# A minibinder on the sheet and helices of a clostridial phosphoserine phosphatase

The binder covered a largely hydrophobic surface on phosphoserine phosphatase from *Clostridium* sp. BL8, formed by β-strands, their flanking helices and a rim of more polar loops. The first strand of this 64-residue minibinder paired with a target strand on either side, while its later strands lay against a helix and a neighbouring loop. All structures and effects on binding described here came from a structure prediction model and are presumably reasonable guesses, but none was measured.

Target sequence: MKCIVITVGPKQVAKVVCDIWGFDDYYGSDYEVVHEEFTGTIVNYIGAEEKIQCLKDYCEKNVINPEECVAVGDGSTDIPMFRYCGKSIAINSSSKVRENAMYAVDTEDLRDILKYIT

Starting binder: MLVVFLFDLLGIRDIEEDYYRYRLGGLEIVARREDSDDEDVDVYEVEVFYNDKVKLRFRQRLKR

Each variant carried one or more binder mutations and was compared with the template, the best design up to that point.

## The first strand and the loop beyond it

R13D reversed the charge of a loop residue that rested on target Y45. Predicted binding was essentially unchanged. The shorter aspartate made no steady contact with the target, which suggested that the arginine had contributed little.

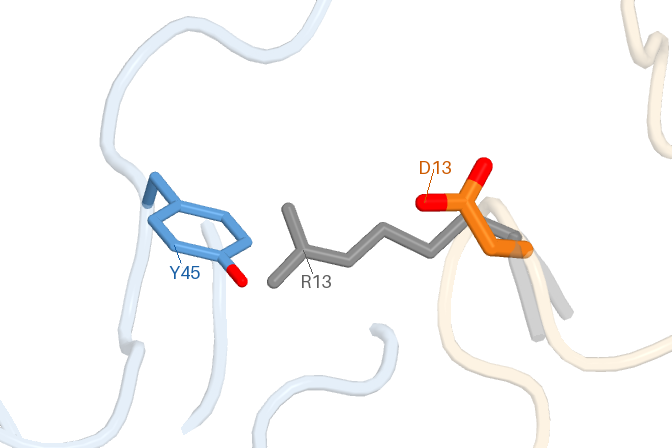
Close-up of R13D beside target Y45, with the old side chain in gray, the new one in orange and target residues in blue. Dashes in these pictures mark polar contacts in a single prediction; the discussion ignores those that don't recur across predictions.

V3I/F7I altered a strand valine touching target M1, C3 and I117, and a loop phenylalanine touching target W21, V72, D74 and I91. The pair made no appreciable difference to predicted binding and was not kept. I3 reproduced the valine's contacts, while I7 packed only on target W21 but added a backbone hydrogen bond to target I6. The full reach of the ring seemed dispensable.

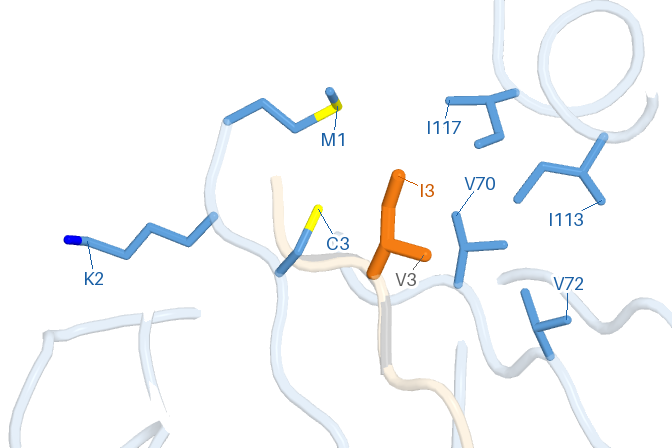
Close-up of V3I among target M1, C3, V70, I113 and I117.

G11D placed a side chain on a loop glycine that had only grazed target V8. Predicted binding improved, and this variant became the template. D11 packed against target V8, and farther away binder R59 and R61 engaged target E37 and F38, respectively. Replacing a flexible glycine may have steadied the loop while adding contact surface.

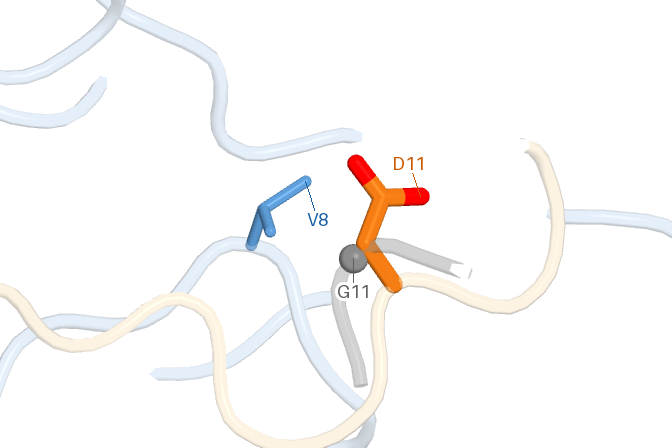
Close-up of G11D next to target V8.

M1E/L27K introduced charges at the terminal methionine, which lay on target M1 and I117, and at a third-strand leucine covering target V17, I20 and W21. This variant was predicted to bind far more weakly. E1 kept its backbone pairing but exchanged its packing partners for target V70, and K27 no longer reached target I20. Charged groups give up favorable contacts with water when placed against hydrophobic surfaces, a cost that either mutation could have incurred.

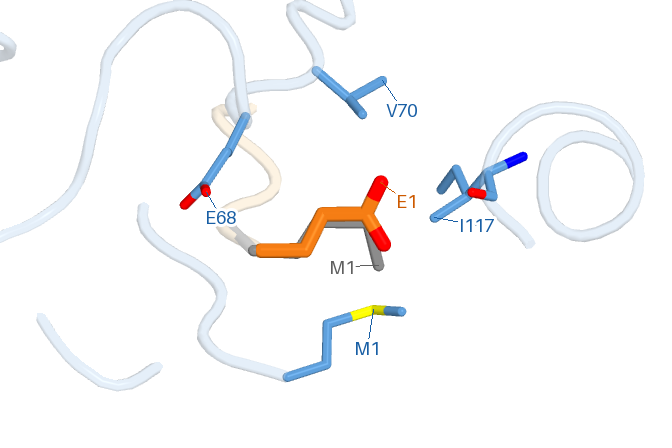
Close-up of M1E with target M1, E68, V70 and I117.

L6G/F58Y removed a leucine that packed on target V72, D78 and M81, and added a hydroxyl to a fifth-strand phenylalanine touching target V13 and F38. The variant was predicted to bind more tightly, and both mutations entered the template. G6 kept the backbone hydrogen bonds to target K51 and V72 and added one to target T7, while binder V4 now reached target M81. Y58 retained the phenylalanine's partners. Glycine may have let the chain settle closer at the end of the strand, although its effect could not be separated from the tyrosine's.

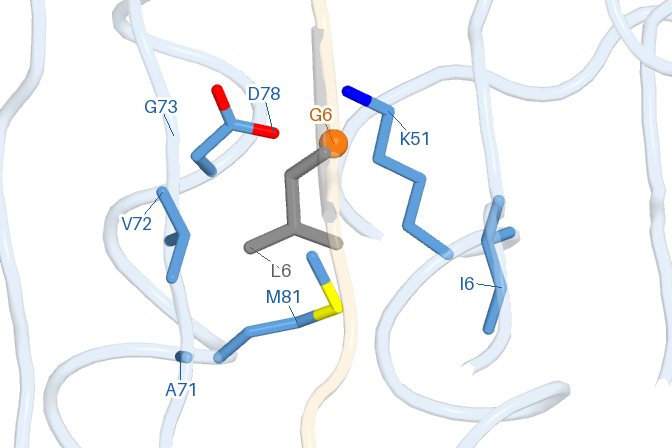
Close-up of L6G near target K51, V72, D78 and M81.

## The fifth strand and the target helix

D11E/L56W lengthened the aspartate, which touched target V8 and by then hydrogen-bonded to target Y31, and enlarged a leucine seated on target Q12, V13 and V16. Predicted binding was greatly reduced. E11 lost the hydrogen bond, whereas W56 kept the leucine's partners and added target F38. The bulky indole may have crowded the helix, or the longer acid may have fitted the loop poorly.

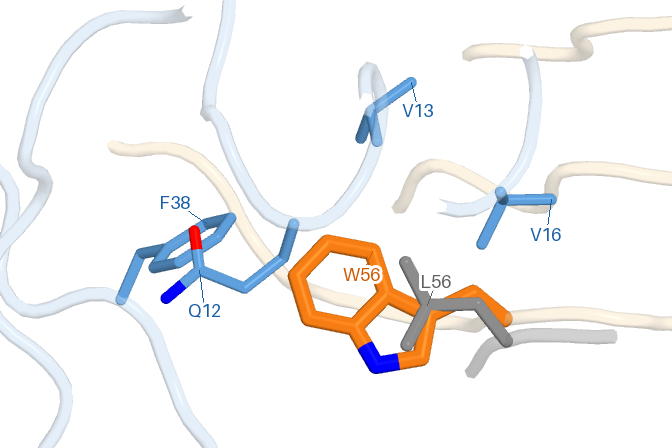
Close-up of L56W against target Q12, V13, V16 and F38.

K55R exchanged one basic residue for another where the binder leaned on target V16. Predicted binding was reduced. Arginine touched the same valine and nothing else changed, so the contacts did not explain the loss.

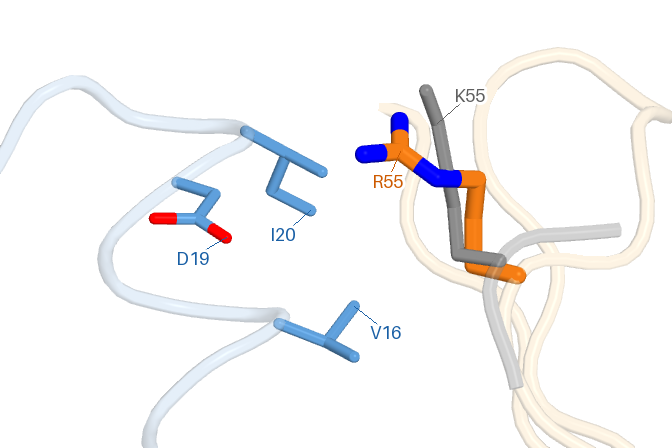
Close-up of K55R near target V16, D19 and I20.

## The polar pocket and the outer strands

V3I/D8Q/D35P combined mutations at three sites. Binder V3 packed on target M1, C3, V70 and I117, and binder D35 had no steady contact. Binder D8 formed a salt bridge with target K51 and hydrogen-bonded to target T77, but also sat close to the target acids D74 and D78. Predicted binding improved, and all three mutations were carried forward.

Q8 gave up the salt bridge but kept the hydrogen bond to target T77, with its backbone bonded to target T7 and D74. I3 had the same partners as valine, and P35 stayed clear of the target. Relief of charge repulsion by a neutral amide was the most plausible explanation, though the other two mutations may have contributed.

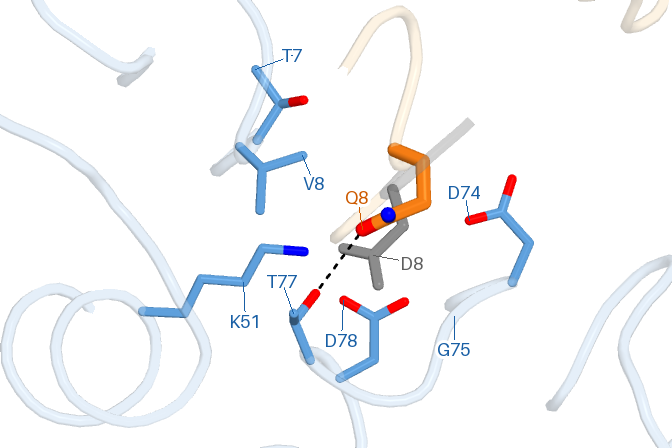
Close-up of D8Q among target T7, K51, D74, T77 and D78.

R57E reversed a fifth-strand charge that had no steady target partner. Predicted binding stayed about the same. The glutamate also made no lasting contact, as would be expected of a position facing away from the target.

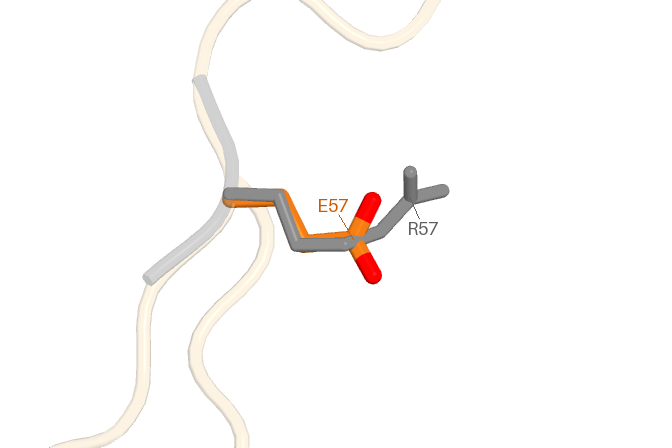
Close-up of R57E, with no target residue near enough to be drawn.

Y50H replaced a fourth-strand tyrosine lying on target I20 and W21. The variant was predicted to bind about as well as the template. Histidine retained only the contact with target I20, so a smaller ring appeared sufficient here.

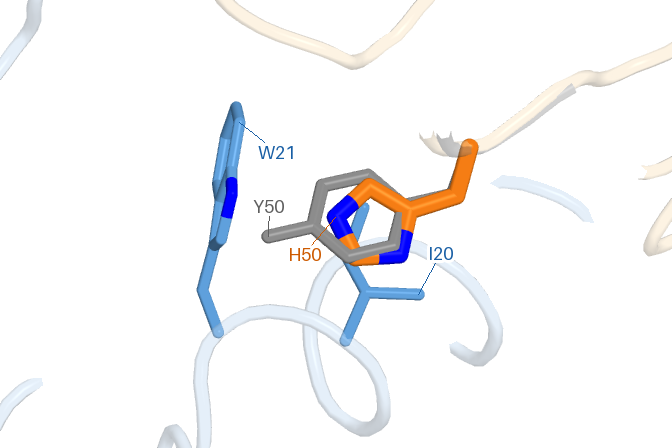
Close-up of Y50H beside target I20 and W21.

## The hydrophobic center and its borders

F5L/Q8E/L24I changed the phenylalanine set among target C3, V5, F23, V72, L110 and I113, the glutamine bonded to target T77, and a leucine touching target W21. Predicted binding was sharply reduced. L5 gained target W21 but lost target C3, V5 and I113, and E8 returned a negative charge to the vicinity of target D74. I24 added several contacts, including target I91 and L110. An underfilled pocket and renewed repulsion were both likely causes, but neither was tested alone.

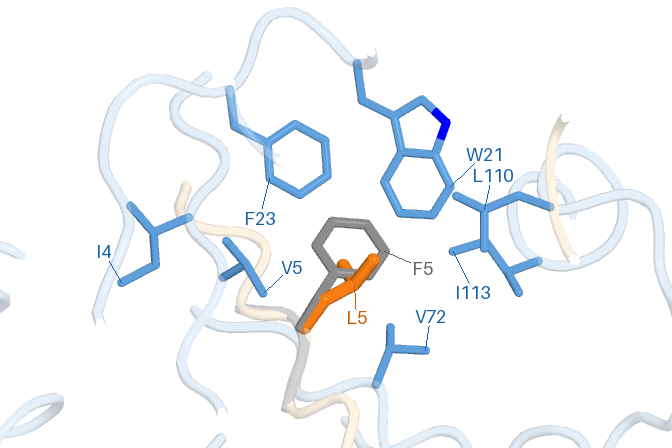
Close-up of F5L among target V5, W21, F23, V72, L110 and I113.

F7Y/R23D modified the phenylalanine, now packed on target W21, V72 and L110, and an arginine that formed a salt bridge with target E108. Predicted binding was effectively unchanged, and the template stood. Y7 kept target W21 and V72, while D23 lost steady contact altogether. The salt bridge was probably worth little, as is common for ion pairs exposed to water.

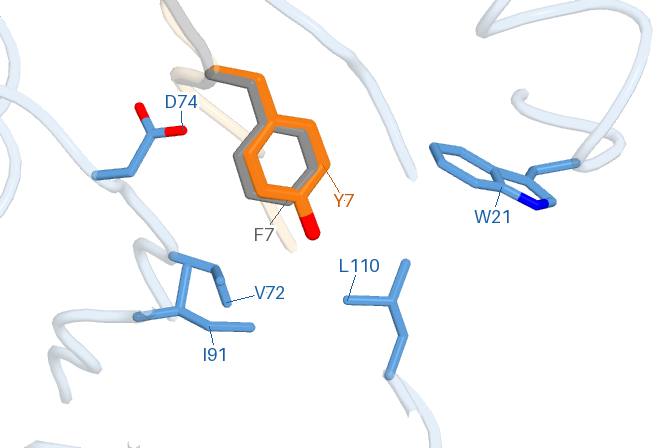
Close-up of F7Y with target W21, V72, D74 and L110.

F7L/D14V/K55R replaced the same phenylalanine, a loop aspartate with no steady contact, and the lysine on target V16. This combination was predicted to bind more weakly. L7 packed only on target W21, V14 found no partner, and R55 stayed on target V16. Since K55R alone had reduced predicted binding in an earlier template, it could have accounted for this result too.

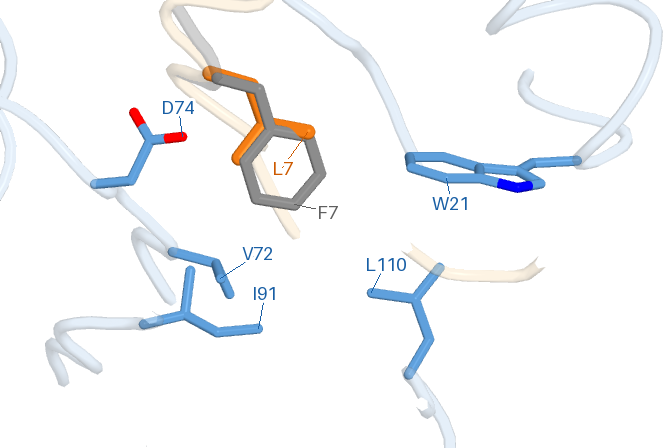
Close-up of F7L with target W21, V72, I91 and L110.

L2M substituted a first-strand leucine surrounded by target K2, I4, Y58, I64 and C69. No clear change in predicted binding followed. Methionine met the same residues and added a backbone hydrogen bond to target E68, suggesting that either hydrophobic side chain could fill the site.

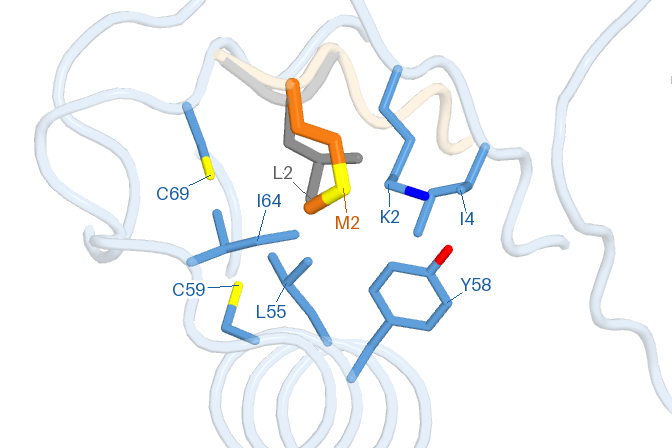
Close-up of L2M among target K2, I4, Y58, I64 and C69.

L10G/G25D/Y50H altered a leucine that merely brushed target V8, G9, P10 and Y31, a glycine backbone-bonded to target E108, and the tyrosine on target I20 and W21. Predicted binding was again about level with the template. G10 remained marginal, and H50 kept only target I20. D25 preserved the backbone bond and packed on target L110, which may have offset its proximity to the like-charged target D109.

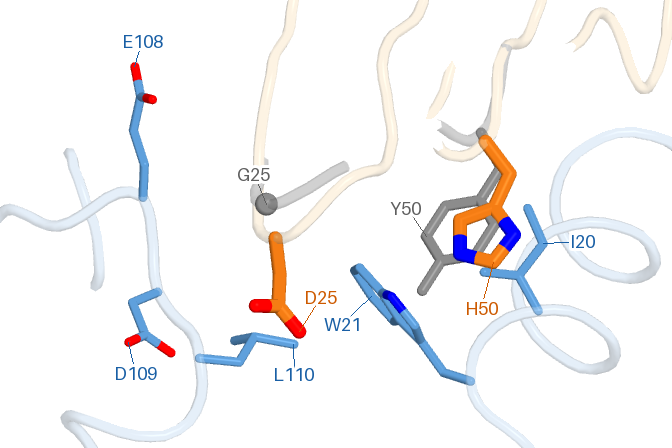
Close-up of G25D and Y50H with target I20, W21, E108, D109 and L110.

F7M/R61W changed the phenylalanine on target W21, V72 and L110, together with an arginine that formed a salt bridge with target E37, packed on target T39 and made backbone bonds to target F38 and G40. Predicted binding was reduced. M7 packed on target V5 and W21. W61 gained packing on target F38, but traded the salt bridge for a hydrogen bond and lost the bond to target G40. Because position 7 had accepted other residues, the loss of arginine was the likelier, though unproven, cause.

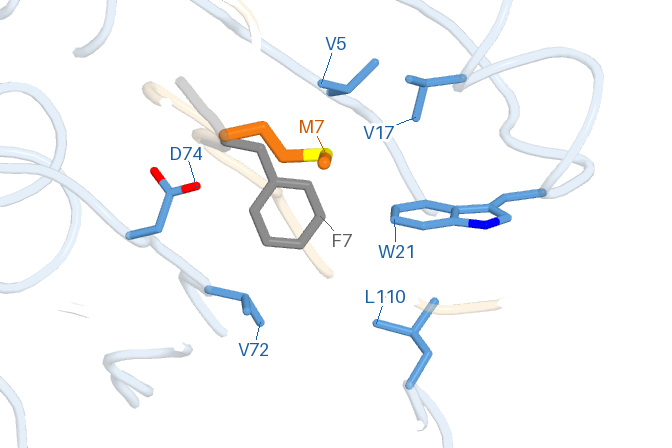
Close-up of F7M with target V5, W21, V72 and L110.

F7L/G25D paired mutations of that phenylalanine and of the glycine bonded to target E108. The variant was predicted to bind much as the template did and was not adopted. L7 again packed only on target W21, while D25 touched target D109 and L110 and hydrogen-bonded to the backbone of the latter. Unless these contacts masked a loss, leucine was acceptable at position 7, which further implicated K55R in the earlier triple mutant.

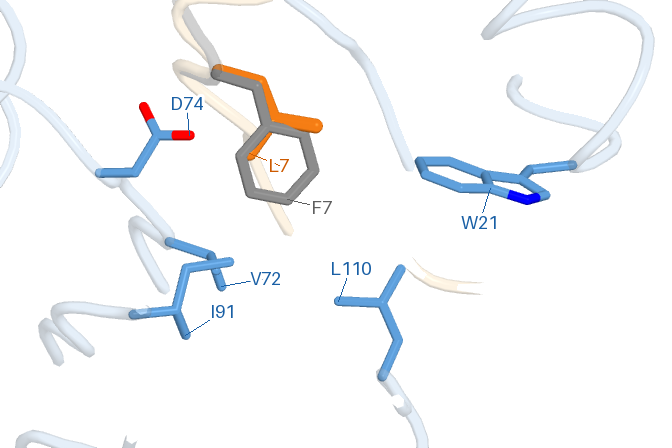
Close-up of F7L near target W21, V72, D74 and L110.

## What the target wants from a binder

The best design carried V3I, L6G, D8Q, G11D, D35P and F58Y. It had a confidently modelled interface and was predicted to bind far more tightly than the starting binder.

Final binder: MLIVFGFQLLDIRDIEEDYYRYRLGGLEIVARREPSDDEDVDVYEVEVFYNDKVKLRYRQRLKR

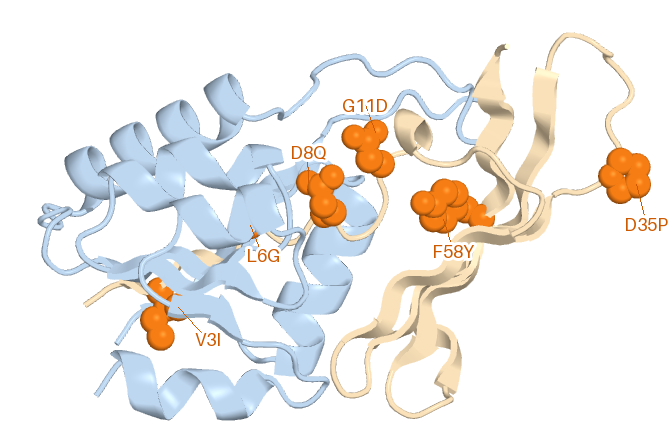
The final complex, with the target in pale blue, the binder in pale orange and side chains that differ from the start as orange spheres.

The predictions favored a hydrophobic first strand, binder residues 1 to 5, paired by its backbone with target K2, I4, I6, V70 and V72, with F5 filling the pocket around target F23, L110 and I113. In the following loop they favored glycine at position 6, a neutral amide at 8 near target D74, and aspartate at 11 against target V8. The best model covered the target helix with binder L27, K55 and L56, and met target E37 and F38 with binder Y58 and R61. Binder positions 2, 3, 7, 13, 23, 25, 50 and 57 allowed some latitude, although position 7 was only tried with hydrophobic or aromatic residues, all of which touched target W21.

The predictions disfavored arginine at binder position 55. They also argued against charges at 1 and 27, a smaller residue at 5, an acid at 8, a longer acid at 11, and tryptophan at 56 or 61, though each of these was judged only in combination with other mutations.